Designing a minibinder against a hemerythrin-like protein

The binder covers a mostly helical surface of a hemerythrin-like domain-containing protein from Sulfurimonadaceae. Methionines and aromatic side chains lie there beside a short loop, with polar and charged residues nearby.

Target sequence: MIDFAQLPKVAYEEMNQVHAEEVELLNRLEVLLSVPAVDSDAVDAVLEEMMVHTRGHFGNEERLMREVGFPAYPMHQGEHARALNEMQFVIADWRNRLDKVALRSYFLETIPAWLHQHIATMDTMTARFICMHKGC

Starting binder, 78 residues with two helices: SREEAIRQMKELIPLFPRLIAKQDRLNAEANAPKDAVFDKLSPEQQEKHRATKARQARESRTEYEMLAALERYYRSLQ

Modelled complex:
Amino acid sequence: MIDFAQLPKVAYEEMNQVHAEEVELLNRLEVLLSVPAVDSDAVDAVLEEMMVHTRGHFGNEERLMREVGFPAYPMHQGEHARALNEMQFVIADWRNRLDKVALRSYFLETIPAWLHQHIATMDTMTARFICMHKGC
Amino acid sequence: SREEAIRQMKELIPLFPRLIAKQDRLNAEANAPKDAVFDKLSPEQQEKHRATKARQARESRTEYEMLAALERYYRSLQ
């Protein structure tokens, strides 16, 4: 179980809410992957919801960065694009091979570690800049 | 405003030592002699370990580049 209270919080509160929603989706996935006979249709539904949520979250952050003229936009957007491509590849591989060990490793080990680091560094710097220009 | 830029700069400066220390740790891990535990891992586990380290190193370089871009921006407001 991934604990939302352990993720760093950033100065722009809207981002904190979206990060909590990402953790909730990961926790739903963890439950589905914890049983011996995995319901692959239920897993696919959560993965689709996760992709839609992640695309929307990254797109909204990128919109905010453009609105305020964030100087490091290319670096932050570039990491978003890399992460989305990686996630999309892992989901496609799951659909082809139904390898729940690989899926579990990525979404319950790799993604939480990436999310923690991404929020602590890139999102923290971005939120501070947004708040400087929009007020928080 | 110049006062806001100075304040933001002061909050960014402490992050550089953290990123430098992270880079040093990742470099040390990449250059460390492999131990018996690593050698007993399956080829798949070894590749996962290497991929994790490569991802961490890339992320750290990108973080540093972001901080450098922000530092240049805030200095330009002086």

Structures and outcomes alike are computed rather than measured, with each edit's effect inferred from the predicted interface. Every variant is made from the parent sequence, meaning the best design so far, and edits always refer to the binder.

1. R55M/L70A/Y73H changes the second helix, where R55 rests against target T110, L70 against target F70, P71 and M125, and Y73 against target P71 and F129. Relative to the parent sequence, this variant is predicted to bind worse. No reliable bound arrangement emerges. Shrinking leucine and tyrosine may remove useful nonpolar contact, but the three edits cannot be separated.

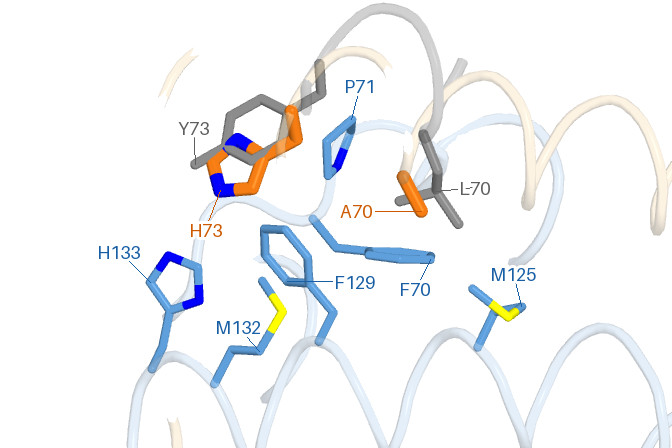
Y73H and L70A near target F70, P71, M125 and F129, with old side chains gray, new ones orange and target residues blue. In every panel, a dashed line is a polar contact in that particular model; the text counts only contacts that most of the models share.

2. In E4A/L15A/R55K, the original E4 touches target M132, L15 has no consistent partner, and R55 touches target T110. The variant behaves as a compromised binder in the prediction. Its placement is uncertain, so contacts cannot show which edit matters.

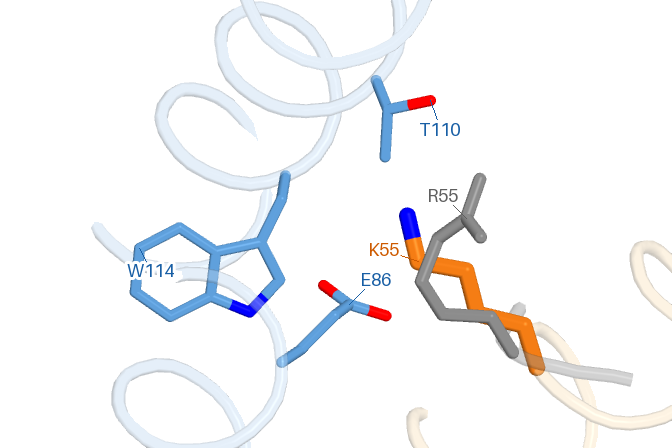
R55K beside target E86, T110 and W114.

3. K22H/R55Y/L67V replaces a lysine that grazes target Q117, the arginine on target T110 and a leucine on target M125. The computed verdict is detrimental. The binder has no dependable position; the shorter valine might lose contact and favors a helix less than leucine does, but it is not tested alone.

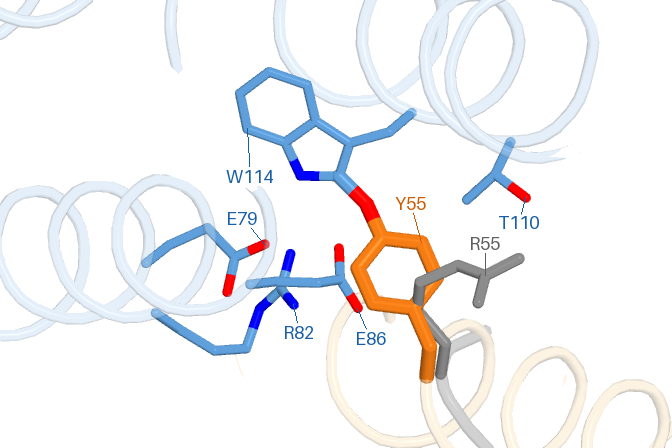
R55Y among target E79, R82, E86, T110 and W114.

4. Q8N/L15T/M66L alters Q8, which brushes target R128 and M132, the unengaged L15, and M66, which nestles among target F70, A72, M75, H76, M122 and M125. This variant is expected to bind less well than the parent sequence. Its bound geometry is unresolved. Branched leucine may fit that pocket less comfortably than flexible methionine, though the other edits could contribute.

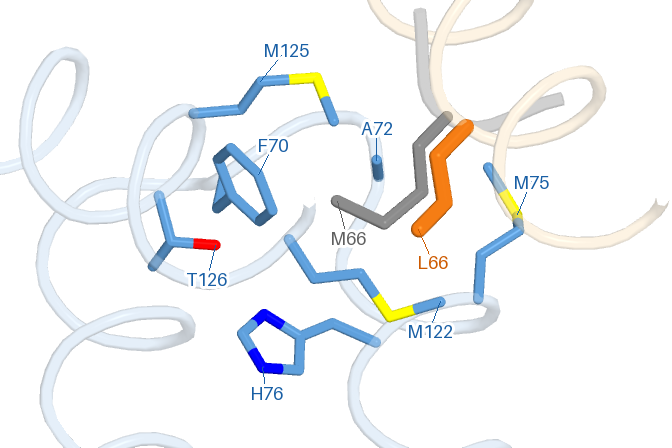
M66L, laid onto the earlier design's pose, among target F70, M75, H76, M122 and M125.

5. E11D shortens a first-helix glutamate that forms a salt bridge with target R128. The variant is modelled as a weaker binder. It lacks a trustworthy placement, but since aspartate keeps the charge and loses a methylene, insufficient reach is a plausible cause.

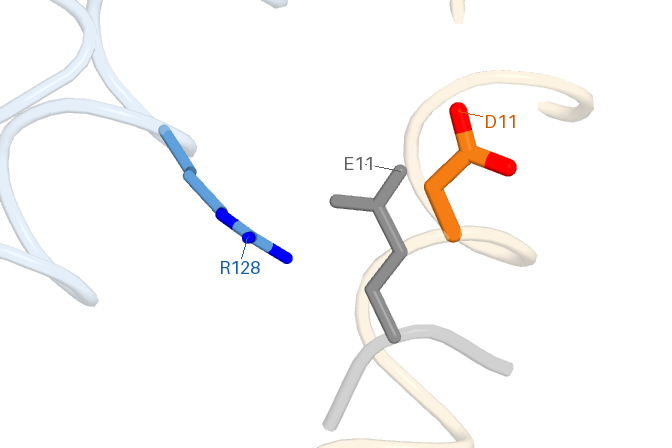
E11D beside target R128.

6. Q78L changes the binder's last residue, in a loop with no lasting target contact. The predicted verdict is strongly beneficial, and this variant becomes the parent sequence. The leucine finds no regular partner either, so contacts do not explain the gain.

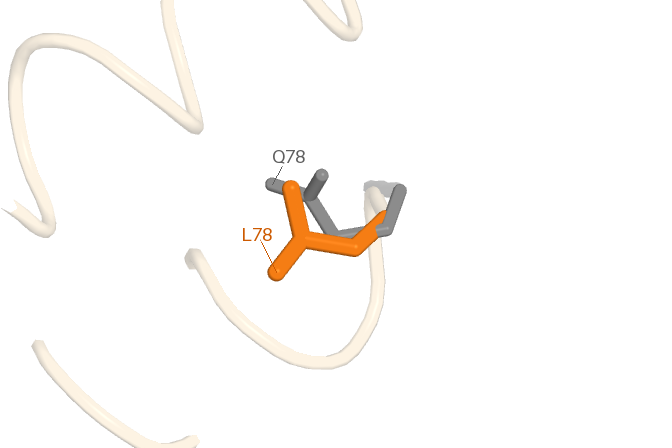
Q78L, with no target residue close enough to draw.

7. R55A/E59K/E63Q changes charges along the second helix: R55 now only skims target T110, E59 lies near the similarly charged target E79, and E63 leans on target T121. Relative to the parent sequence, the variant is predicted to bind far worse. No clear complex emerges. Lysine might be expected to suit target E79, but any such benefit fails to carry this combination.

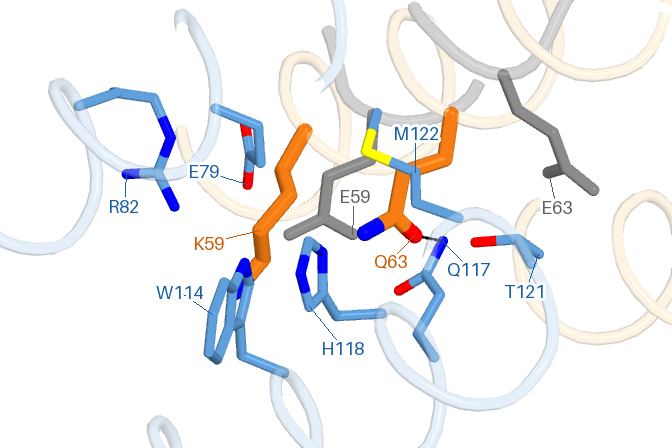
E63Q and E59K near target E79, R82, W114, Q117 and T121.

8. E59G/A69G removes the glutamate near target E79 and the methyl group resting on target A72. The variant is modelled as a severely compromised binder. Its position is poorly defined. Glycine makes the backbone more flexible, so two of them may loosen the second helix.

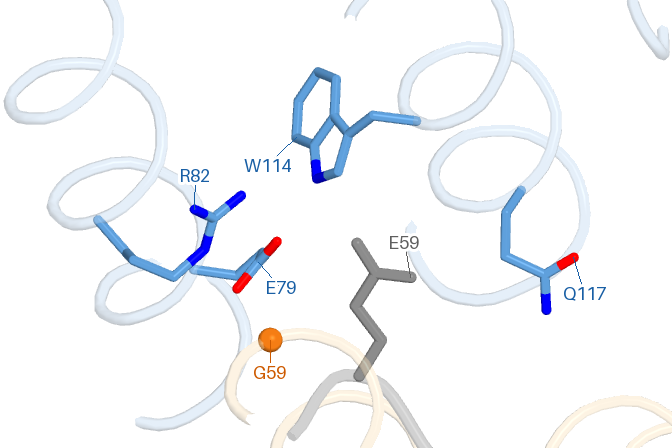
E59G near target E79, R82, W114 and Q117.

9. M66W replaces the methionine enclosed by target F70, A72, M75, H76, M122 and M125. The computed verdict is strongly detrimental. No convincing placement remains, and the likely reason is that tryptophan's rigid double ring is too large for the pocket.

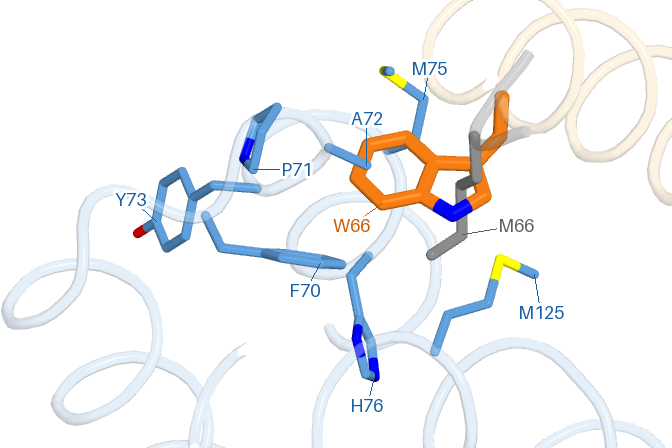
M66W, laid onto the earlier design's pose, among target F70, A72, M75, H76 and M125.

10. A69G, now on its own, changes the alanine touching target A72. This variant is expected to bind much worse than the parent sequence. The bound arrangement is again uncertain; lost methyl contact, a less stable helix or both may be responsible. This edit alone could account for the result of variant 8.

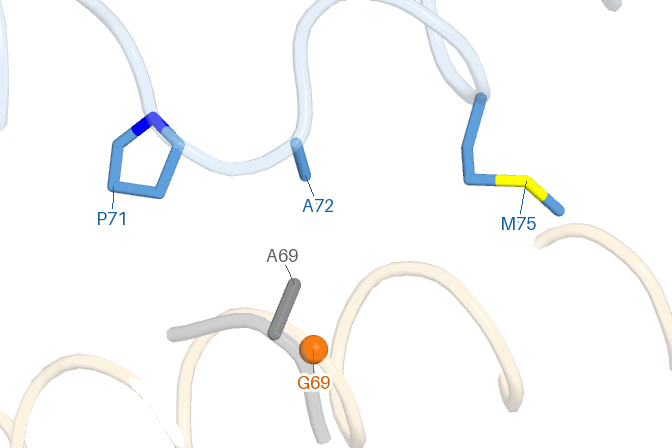
A69G beside target P71, A72 and M75.

11. L15E/E59Q/E63I spans both helices: L15 has no regular partner, E59 sits near target E79, and E63 touches target T121. The variant behaves as a greatly improved binder in the prediction and becomes the parent sequence. E15 forms a salt bridge with target R128, Q59 lies against target Q117, and I63 covers target T121 and M122. Elsewhere, binder M9 gains target F129 and M132, and binder L12 gains target R128, while binder E4 and Y74 leave target M132 and binder L67 leaves target M125. A new charge pair, less repulsion and added nonpolar contact could all help, but none is isolated.

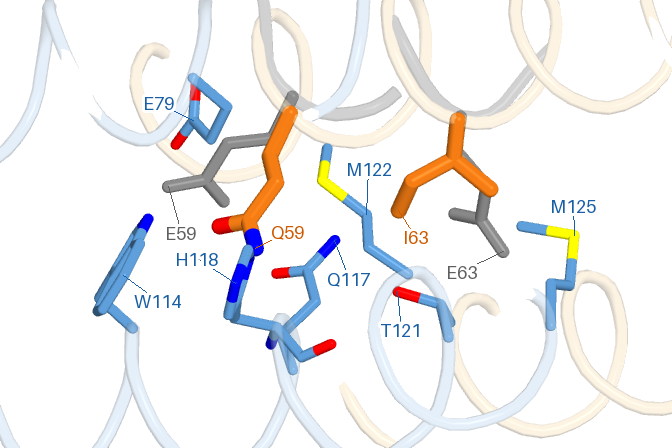
E59Q and E63I near target E79, W114, Q117, T121 and M122.

12. Q59L/M66Q replaces the glutamine on target Q117 and the methionine in the pocket around target F70 and M75. The computed verdict is roughly inconsequential, and the parent sequence stays. Neither new residue holds a consistent contact, and the binder sits differently on the target. The tie therefore does not show that glutamine suits the original pocket.

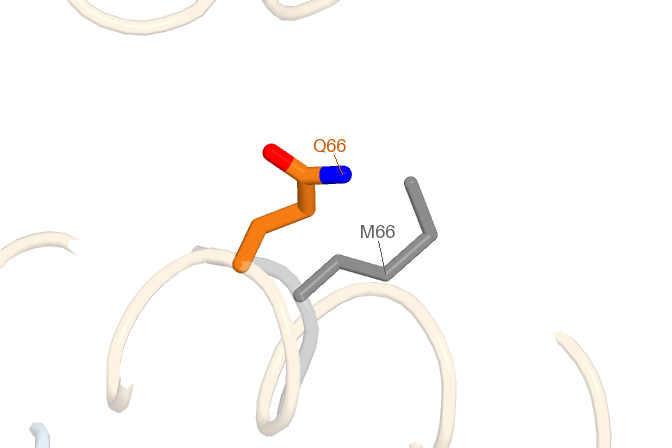
M66Q, with the old binder laid onto the new pose and no target residue close enough to draw.

13. M9N/L19F edits the first helix, where M9 touches target F129 and M132 and L19 touches target T124. Relative to the parent sequence, the variant is predicted to bind worse. N9 only grazes target R128 and F129, while F19 lies on target A120 and T121. Binder F16 picks up target T124, and binder Q23 loses target T121. Short, polar asparagine may cover the nonpolar patch poorly, although the bulkier F19 could also be responsible.

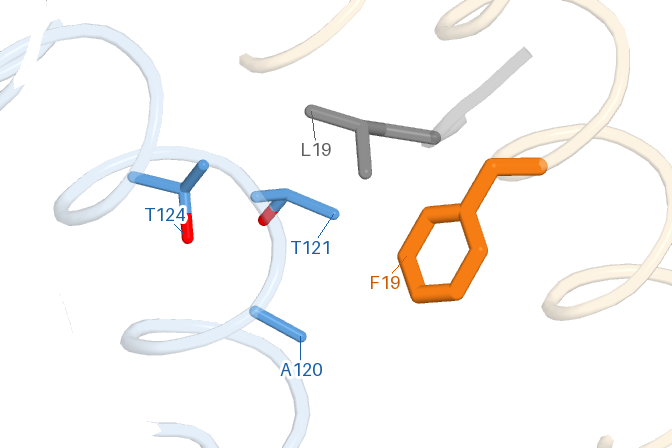
L19F beside target A120, T121 and T124.

14. R55S/E71Q replaces an arginine that now forms a salt bridge with target E86 and touches target T110, along with a second-helix glutamate lacking a regular partner. The variant is modelled as an improved binder and becomes the parent sequence. Neither new side chain engages the target consistently. The salt bridge appears dispensable, but contacts leave the gain unexplained.

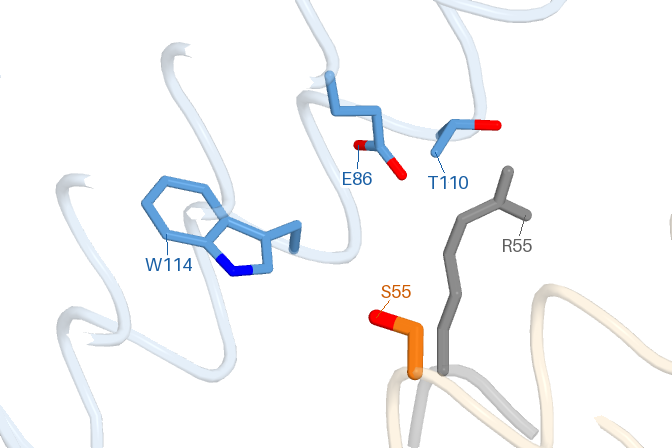
R55S near target E86, T110 and W114.

15. E3A/L26I/I63E changes two first-helix residues without persistent contacts and the isoleucine on target T121 and M122. The predicted verdict is strongly detrimental. E63 keeps target T121 but loses target M122. Binder M9 and L12 lose the contacts gained in variant 11, while binder E4, L67 and Y74 touch target M132, M125 and F129 respectively, as at the start. This reversal suggests that a nonpolar residue at binder position 63 helps seat both helices, though that edit is never tested alone.

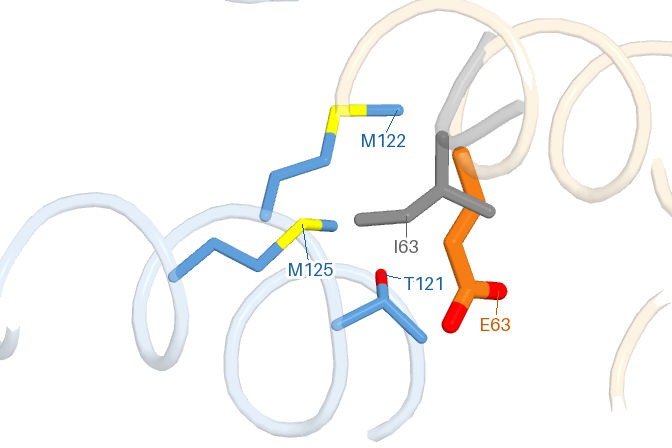
I63E beside target T121, M122 and M125.

16. K40E reverses the charge of a first-helix residue with no sustained target contact. This variant is predicted to bind far worse than the parent sequence. E40 has no steady partner either, yet the salt bridge between binder E15 and target R128 disappears. An indirect effect on the binder's shape or overall charge is possible, but local contacts offer no explanation.

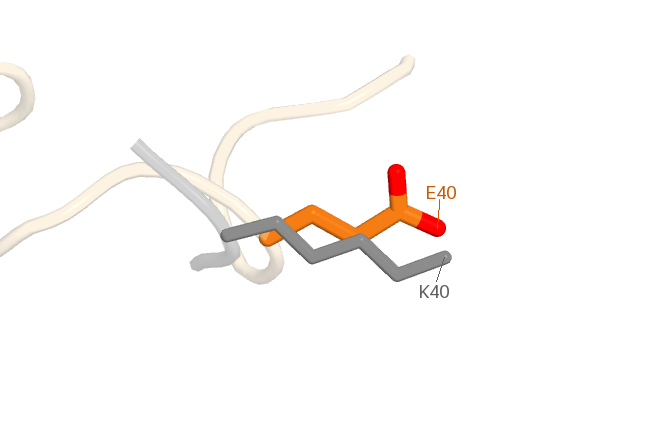
K40E, with no target residue close enough to draw.

The best design is variant 14, which carries L15E/R55S/E59Q/E63I/E71Q/Q78L. It is predicted to bind far better than the starting binder, and its interface is modelled with confidence.

Final sequence: SREEAIRQMKELIPEFPRLIAKQDRLNAEANAPKDAVFDKLSPEQQEKHRATKASQARQSRTIYEMLAALQRYYRSLL

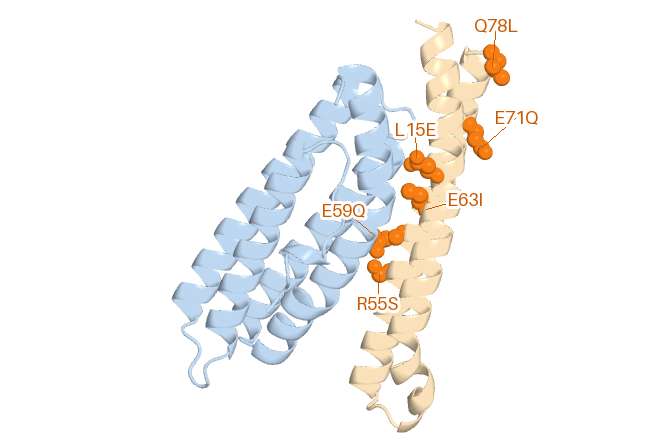
The whole final complex, with the target pale blue, the binder pale orange and side chains that differ from the start as orange spheres.

The predictions favor a binder that engages this target with both helices. On the second, they favor nonpolar I63 against target T121 and M122, flexible M66 in the pocket around target F70 and M75, and small A69 against target A72. Binder L70 and Y73 supply larger side chains over target P71 and F129. Nearby, neutral Q59 meets target W114 and Q117, and binder R58 pairs with target E79. On the first helix, nonpolar M9, L12, F16 and L19 cover the target stretch from T121 to M132, while acidic E15 pairs with target R128. Much of this rests on grouped edits or modelled contacts.

The clearest things to avoid in the binder come from single edits: tryptophan at 66, glycine at 69, glutamate at 40 and, in the starting design, aspartate at 11. Grouped edits also caution against glutamate at 63 and asparagine at 9. The predictions further favor keeping binder K40 and L78, although neither consistently touches the target.